# Redesigning an antibody Fv against a bacterial DUF4440 domain

The target is a DUF4440 domain-containing protein from Bacteria.

Target sequence: MTVFDQLRRLEPIFHTPAFGRTLDDFARRMTDDYWEVGASGTRYGRAEILAHLAASPPVDAGQAGWALSEAGIAELGGGTYLFTYALTQGGRRTRRATLWVRAGDDWQIRYHQGTLCGRASSSQL

Starting antibody, heavy chain (HC) and light chain (LC), each numbered sequentially from its first residue: VH: QVQLVQSGAEVKETGESLNISCKVSGNSFTRYFISWVRQMPGNGLEWMGRIFPGLSVINYRPSFQGHVTISADKSTSTAYLQWRSLKASDTAMYYCARRRPYFAYVNTITPDSDIWGQGTMVTVSS VL: EIVMTQSPLTLPVTPGAPASISCRSSQSLLDDRGFSGVDWYLQKPGQSPQLLIYLDSKRFSGVPDRFSGSGSGTDFTLKISRVEAEDVGVYYCMQSTRLHDFGQGTRLEIK

Predicted structure:
Amino acid sequence: MTVFDQLRRLEPIFHTPAFGRTLDDFARRMTDDYWEVGASGTRYGRAEILAHLAASPPVDAGQAGWALSEAGIAELGGGTYLFTYALTQGGRRTRRATLWVRAGDDWQIRYHQGTLCGRASSSQL
Amino acid sequence: QVQLVQSGAEVKETGESLNISCKVSGNSFTRYFISWVRQMPGNGLEWMGRIFPGLSVINYRPSFQGHVTISADKSTSTAYLQWRSLKASDTAMYYCARRRPYFAYVNTITPDSDIWGQGTMVTVSS
Amino acid sequence: EIVMTQSPLTLPVTPGAPASISCRSSQSLLDDRGFSGVDWYLQKPGQSPQLLIYLDSKRFSGVPDRFSGSGSGTDFTLKISRVEAEDVGVYYCMQSTRLHDFGQGTRLEIK
């Protein structure tokens, strides 16, 4: 199984069975210095995102009907990979970038960023 | 059986400091949210903020940010609500409440998912 | 901050009759994952609040099935199919999608 296939099964992060199901699973998937920027531009540290996820009901991306497209991967060296994709969640479209690092025979996230895309319409502003 | 036991009633003057406590008996203190809720005399409930002790993450209602401090001591399983300088408008009943995070226990109902302390009455005179 | 508006503020009910309490949020409570989170609490006279309903419609452990919750987005309802004397108190909705905000409360009274 290629690195692309391995990481694709884990994305979208926090929302696939392969990524994890519990707060402890998520913590094990994250480097100690993990951080992210949400699609709103808000910065979250590791503890902050874990607490945020803990406060919310779990969401499975497949059951929610989220669509992942335009996936790409780049090897950055030292077991580090950049995985990029577009994510459609109902009427909301974002572009995502995740930095993955190898952890033994498995993977951890180091960084994630979402960027909000406009949804085209006749009245788009 | 899990209980949240709050410190006793307080009578204070404007400008004094105060620290009230909420001790959680029973299982894992660090795996639950602890919220503080204010109820002014004759009024409804007002959420003030919460702490997740296992991650040391604190969130405040913006109107309380900077006026109160929420903290926890994991070694004693105790959450705290603190004022450096009390106002007369701080006269109220204060509740702590414990709530289970969804991911730690999946999405099943349990009897201990939401538990409240008995309340601490704080009276502030000028 | 989200304003939660309850209606009515006082609800006198004949024993055995149904009751309905409305709660409206100042903005949609749906998050970007498609969930909204409204909880319902009862505060009986002289007691701490107790959870009745969470995630809009799920009954908390030990809550009688005469209590039900419904709604999504901005409009939420708590229903009691047959009011009993033990149901007297103040009912609060609370949004849990973006931290927390309580409604102002509805006092249920027996006629």

All structures and outcomes described here were computed by a structure prediction model, and none has been confirmed by experiment.

## HC R50K

The R50K mutation in HC was predicted to hurt binding badly, so the parent sequence was kept. Arg50 sits in CDR-H2, where it only grazed target Ala55. With Lys50, the model could no longer place the antibody on the target with confidence. Lysine keeps the positive charge, so charge alone evidently did not satisfy this position. The slight contact with Ala55 does not explain so large a loss.

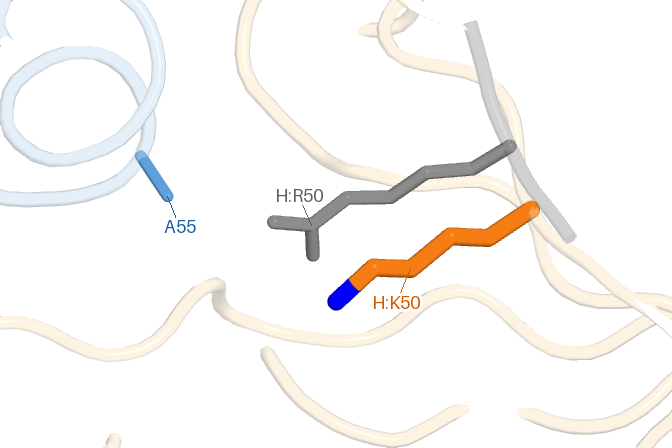
Close-up of HC R50K near target Ala55, with the old side chain in gray, the new one in orange and the target's residues in blue. The close-ups each come from a single predicted structure, whose polar contacts are dashed; the discussion ignores those that don't recur across predictions.

## HC Y102I

After Y102I in HC, the antibody was predicted to bind far more loosely, and the mutation was dropped. Tyr102, in CDR-H3, shared a backbone-to-backbone hydrogen bond with target Ala54, while its side chain lay against Ala55, Ser56, Pro57 and Pro58. The Ile102 variant gave no reliable placement, so none of these contacts could be counted on. A likely reason is that isoleucine lacks the broad aromatic ring that tyrosine offered to the target's prolines.

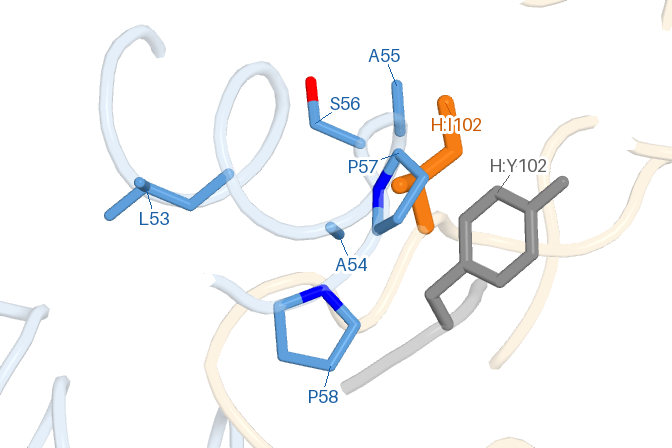
Close-up of HC Y102I, the variant laid onto the earlier design's pose, with target residues Leu53, Ala54, Ala55, Ser56, Pro57 and Pro58.

## LC L55K

With L55K in LC, predicted binding deteriorated sharply against the parent sequence, which therefore stayed in place. Leu55 belongs to CDR-L2 and rested on target Pro57, one nonpolar side chain against another. Lys55 left the model without a dependable pose. The probable cause is that lysine put a positive charge where the target offered a nonpolar proline.

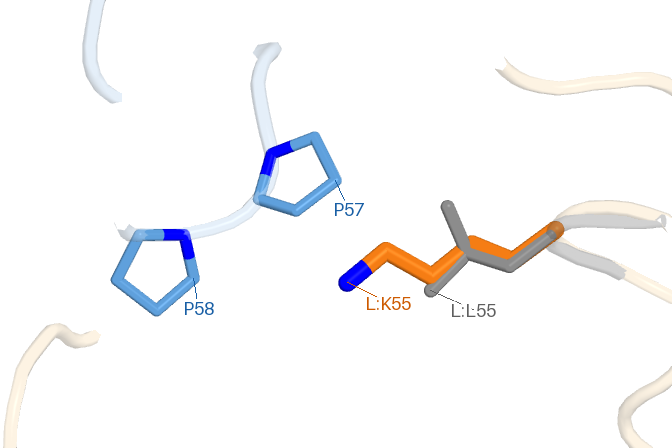
Close-up of LC L55K, the variant laid onto the earlier design's pose, with target residues Pro57 and Pro58.

## HC F103R and HC A104G

The variant carrying F103R and A104G, both in HC, was predicted to gain a large amount of affinity, and it became the new parent sequence. Both residues sit in CDR-H3. Phe103 had made only marginal contact with target Arg21, Leu23 and Pro58, and Ala104 had no lasting contact.

Arg103 lay against target Leu23, Phe26, Leu53 and Pro58, and its side chain hydrogen-bonded to the backbone of Leu53. Gly104 formed a backbone-to-backbone hydrogen bond with Leu23. Nearby, HC Tyr105 also gained contacts with target Thr22 and Leu23. Arginine's long side chain, with a charged end, may have suited this mixed surface, but the two mutations came together and their shares cannot be separated here.

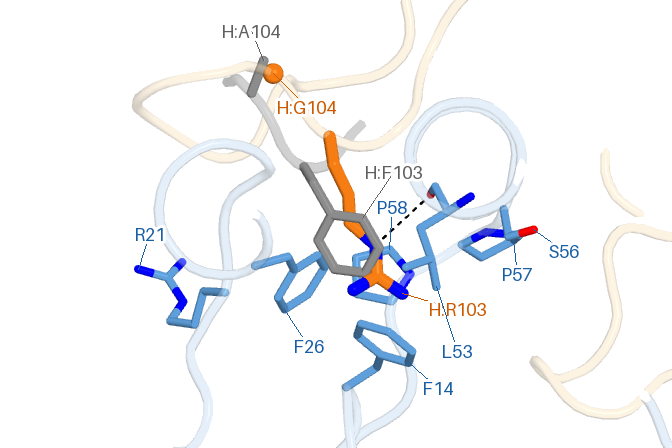
Close-up of HC F103R and A104G, with target residues Phe14, Arg21, Phe26, Leu53, Ser56, Pro57 and Pro58.

## LC R33F

With R33F in LC, the parent sequence was outperformed, by prediction, as a binder of the target, and the mutation was carried forward. In CDR-L1, Arg33 had formed a salt bridge with target Glu36 but also sat close to target Arg96, a like charge.

Phe33 gave up that salt bridge and settled among Phe14, Glu36, Tyr44, Ile49 and His52, while its backbone hydrogen-bonded to His15. The gain probably reflects an aromatic ring being better matched to these largely nonpolar and aromatic neighbors. Close by, LC Asp32 lost its salt bridges with target Arg92 and Arg96 but gained a hydrogen bond to the backbone of Ser40.

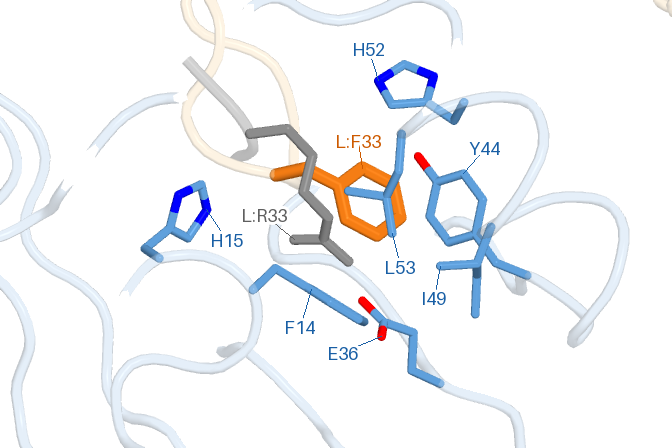
Close-up of LC R33F, with target residues Phe14, His15, Glu36, Tyr44, Ile49, His52 and Leu53.

## HC R50V and LC D32Q

The combination of R50V in HC and D32Q in LC was predicted to hurt binding severely, and neither mutation was kept. HC Val50 lost even the faint contact that Arg50 had with target Ala55. In CDR-L1, Asp32 had lain against target Gly38, Ser40 and Tyr44, with hydrogen bonds to Ser40, Tyr44 and the backbone of Ala39 and Ser40. Gln32 merely skimmed Gln89, Arg92 and Arg96 instead. Losing the aspartate's hydrogen bonds may have contributed, but this variant cannot divide the blame between the two positions.

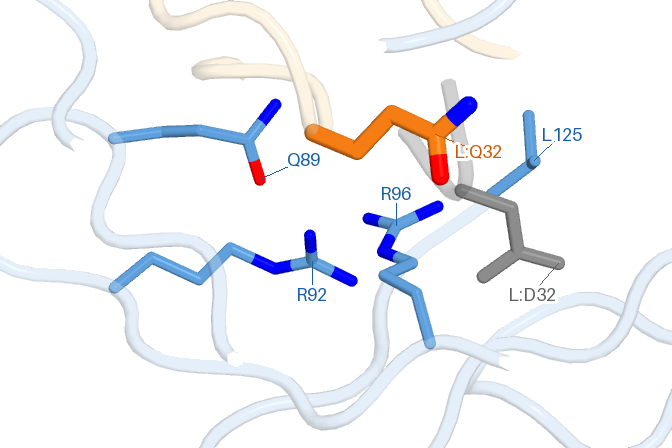
Close-up of LC D32Q, the old binder laid onto the new pose, with target residues Gln89, Arg92, Arg96 and Leu125.

## HC Y105F

After Y105F in HC, the antibody was predicted to bind about as before, and the parent sequence was retained. Tyr105, in CDR-H3, packed against target Leu23 and used its backbone to hydrogen-bond with Thr22 and Asp24. Phe105 preserved all of these contacts. The two side chains differ only by a hydroxyl group, which was apparently dispensable.

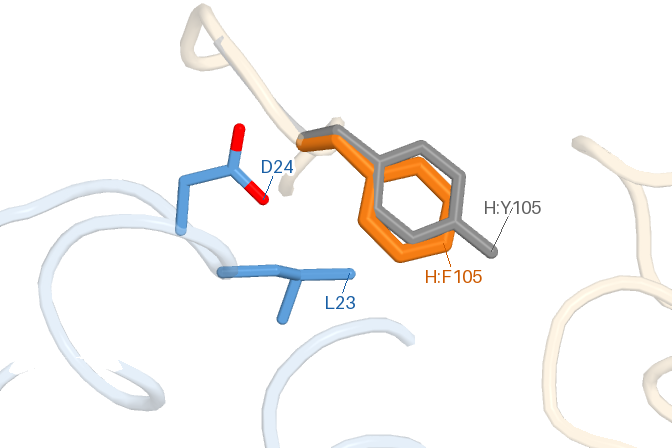
Close-up of HC Y105F, with target residues Leu23 and Asp24.

## HC F33L

With F33L in HC, predicted binding improved over the parent sequence, and Leu33 was carried forward. Phe33, in CDR-H1, had packed against target Ala54 and Ala55, whereas Leu33 kept only Ala55. Other HC residues gained contacts: Phe52 with Leu23, Tyr102 with Pro58, and Arg103 with Leu53. One plausible reading is that the smaller nonpolar side chain let its neighbors settle more closely onto the target.

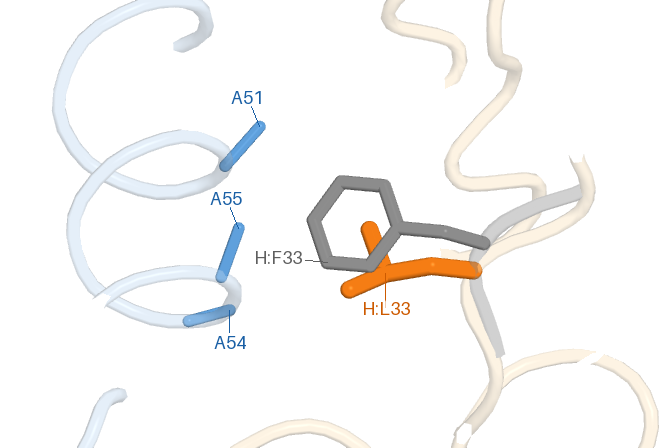
Close-up of HC F33L, with target residues Ala51, Ala54 and Ala55.

## HC R50S

The R50S variant in HC was predicted to lose a great deal of affinity, leaving the parent sequence unchanged. Ser50 made no lasting contact with the target, where Arg50 had just touched Ala55. Three neighboring contacts also disappeared: HC Leu33 with Ala55, Phe52 with Leu23, and Tyr102 with Pro58. This mutation stood alone, so the loss belongs to position 50. Arg50's own slight contact still does not account for its size.

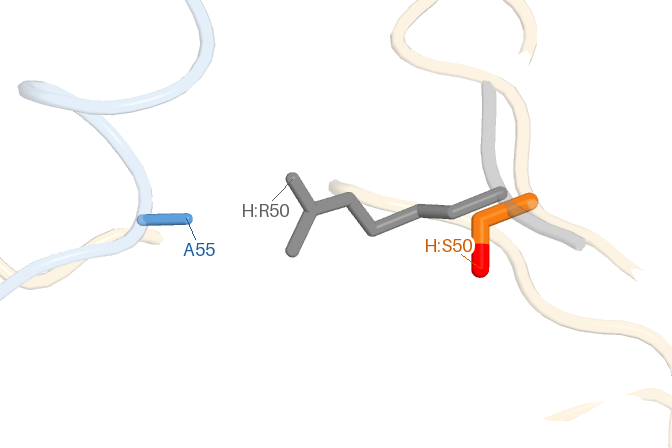
Close-up of HC R50S near target Ala55.

## HC T108E and LC G34F

With T108E in HC and G34F in LC, the parent sequence remained by far the better predicted binder, and both mutations were dropped. In CDR-H3, Thr108 had rested on target Arg21. Glu108 held no stable contact, despite carrying the charge opposite to arginine's.

In CDR-L1, Gly34 had brushed Val59, Trp66, Gln89 and Arg92, and Phe34 packed firmly on the last three. Even so, LC Leu30 lost its contact with Arg92, and LC Asp31 lost its hydrogen bond to His52. The bulk of phenylalanine may have disturbed this loop, though the pairing leaves the cause unsettled.

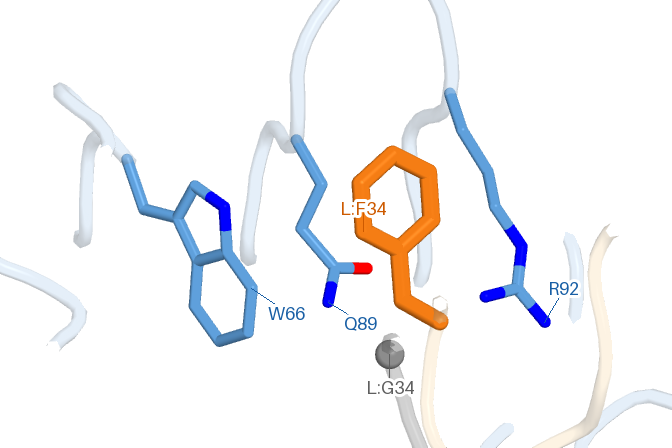
Close-up of LC G34F, with target residues Trp66, Gln89 and Arg92.

## HC R103Q

The R103Q mutation in HC was predicted to hurt binding, a plain loss rather than a drastic one, and Arg103 stayed. In the parent sequence, Arg103 packed on target Leu23, Phe26, Leu53 and Pro58, and its side chain hydrogen-bonded to the backbone of Leu53 and Ser56. Gln103 kept no lasting contact. Glutamine is shorter and uncharged, which probably left it unable to replace arginine here. This single change supports a real role for Arg103 itself.

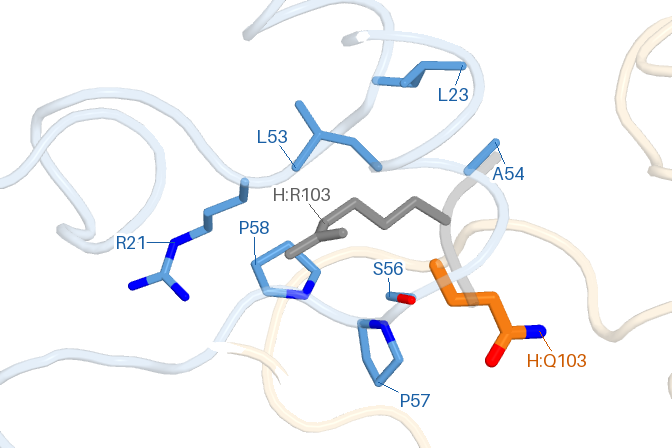
Close-up of HC R103Q, with target residues Arg21, Leu23, Leu53, Ala54, Ser56, Pro57 and Pro58.

## HC Y105T

After Y105T in HC, the antibody was predicted to bind much as before, so the parent sequence stood. Thr105 had only fleeting contact with target Thr22, Leu23 and Asp24, where Tyr105 had packed on Leu23 and formed backbone hydrogen bonds with the other two. HC Arg103 gained a backbone-to-backbone hydrogen bond with Ala54, which may have offset part of the loss.

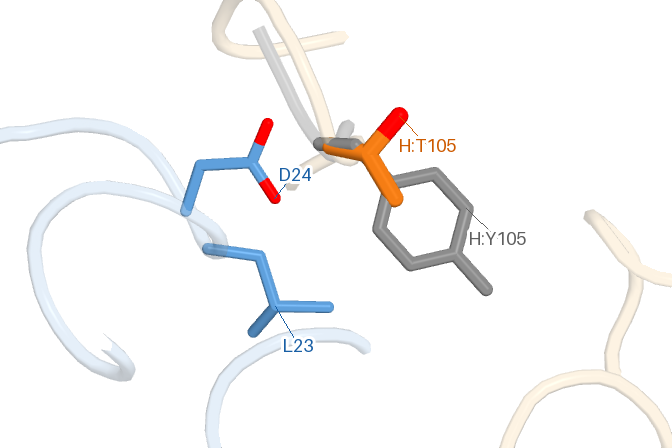
Close-up of HC Y105T, with target residues Leu23 and Asp24.

## HC R50M and LC D32E

With R50M in HC and D32E in LC, predicted binding deteriorated greatly against the parent sequence, and neither mutation was adopted. The model found no trustworthy placement, so the contacts of Met50 and Glu32 cannot be read. Glutamate keeps aspartate's negative charge but is longer, and may have fitted poorly beside target Gly38, Ser40 and Tyr44. The change at HC position 50 could equally be responsible.

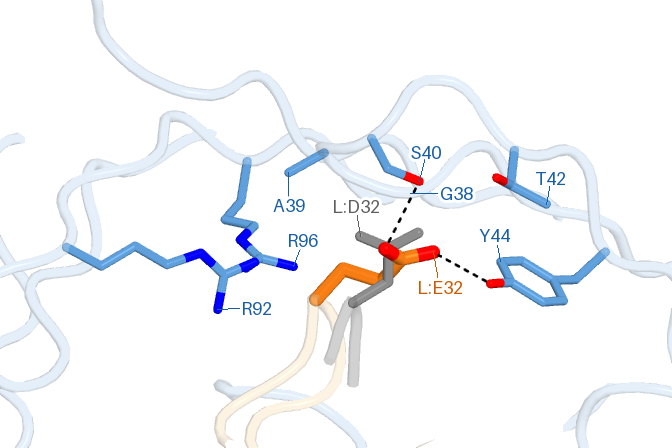
Close-up of LC D32E, with target residues Gly38, Ala39, Ser40, Thr42, Tyr44, Arg92 and Arg96.

## HC Y105N and LC L55W

The variant joining Y105N in HC to L55W in LC was predicted to keep its affinity, without improving on the parent sequence, which was retained. HC Asn105 scarcely met target Thr22 and gave up Tyr105's other contacts. LC Trp55 stayed on Pro57 and reached Pro58 as well. The large aromatic side chain suits a pair of prolines, and that contact may have balanced the losses in HC.

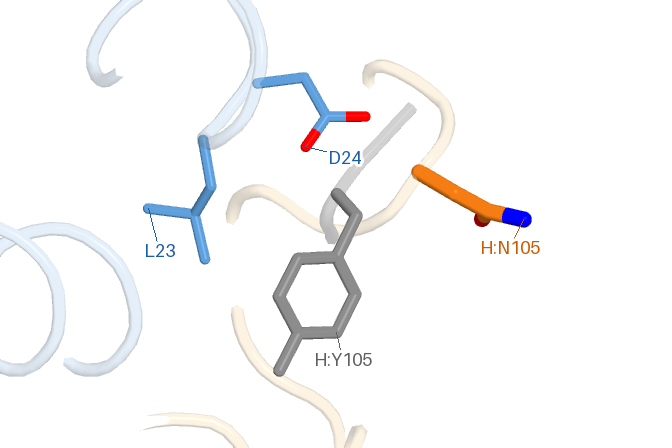
Close-up of HC Y105N, with target residues Leu23 and Asp24.

## LC L30K and LC F33Y

With L30K and F33Y together in LC, the parent sequence was predicted to remain much the better binder, and both mutations were rejected. In CDR-L1, Leu30 had packed on target Arg92, but Lys30 hardly met it. Tyr33 kept contact with Ile49 and His52, added His15 and Leu53, and lost Phe14, Glu36 and Tyr44. Placing lysine near arginine, a like charge, was probably unfavorable, but the contribution of each mutation remains unknown.

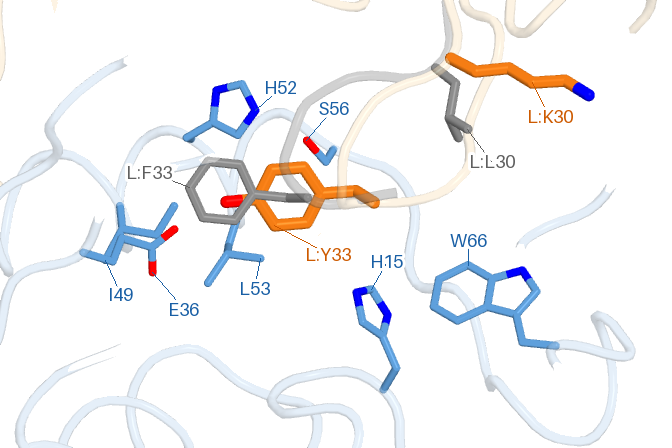
Close-up of LC F33Y and L30K, with target residues His15, Glu36, Ile49, His52, Leu53, Ser56 and Trp66.

## The best predicted design

The overall best was the parent sequence carrying F33L, F103R and A104G in HC and R33F in LC. It was predicted to bind far better than the starting antibody.

Final sequence: VH: QVQLVQSGAEVKETGESLNISCKVSGNSFTRYLISWVRQMPGNGLEWMGRIFPGLSVINYRPSFQGHVTISADKSTSTAYLQWRSLKASDTAMYYCARRRPYRGYVNTITPDSDIWGQGTMVTVSS VL: EIVMTQSPLTLPVTPGAPASISCRSSQSLLDDFGFSGVDWYLQKPGQSPQLLIYLDSKRFSGVPDRFSGSGSGTDFTLKISRVEAEDVGVYYCMQSTRLHDFGQGTRLEIK

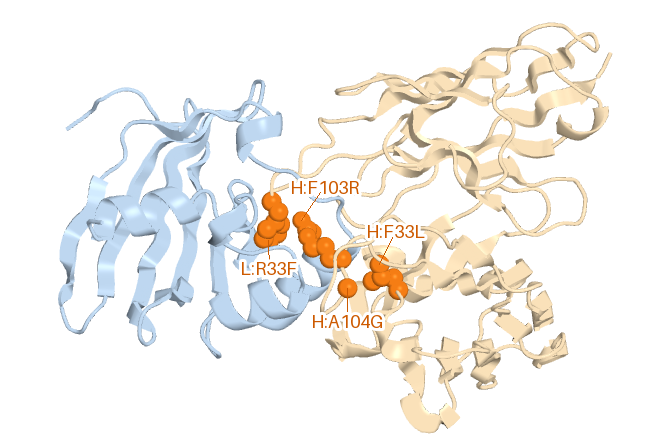
The whole final complex, with the target in pale blue, the binder in pale orange and the side chains that differ from the start as orange spheres.

## What this target wants from a binder

The predictions favored a largely nonpolar heavy-chain surface against the target's alanine-rich helix, residues 51 to 55. Leucine surpassed phenylalanine at HC position 33. HC Tyr102 was best left aromatic, since isoleucine there cost the pose. HC Arg103 deserved its place, as glutamine weakened predicted binding, while the separate value of Gly104 was never isolated.

HC Arg50 should be kept. Lysine and serine each failed alone, and valine and methionine failed in combinations, although its contacts never showed why. HC position 105 was tolerant: phenylalanine and threonine alone, and asparagine in a pair, all left predicted binding about level.

In LC, position 33 favored phenylalanine over arginine, beside target Phe14, Tyr44 and Ile49. Position 55 called for a nonpolar side chain against Pro57: lysine failed there, while tryptophan was tolerated alongside an HC mutation. Asp32 is prudent to keep for its hydrogen bonds around Ser40 and Tyr44, though its replacements were tried only together with changes at HC Arg50. Similar doubt covers LC Leu30, LC Gly34 and HC Thr108, whose mutations failed only in pairs. Above all, the predictions advise against placing a lysine on the target's nonpolar patches, and caution against adding positive charge near its Arg92 and Arg96.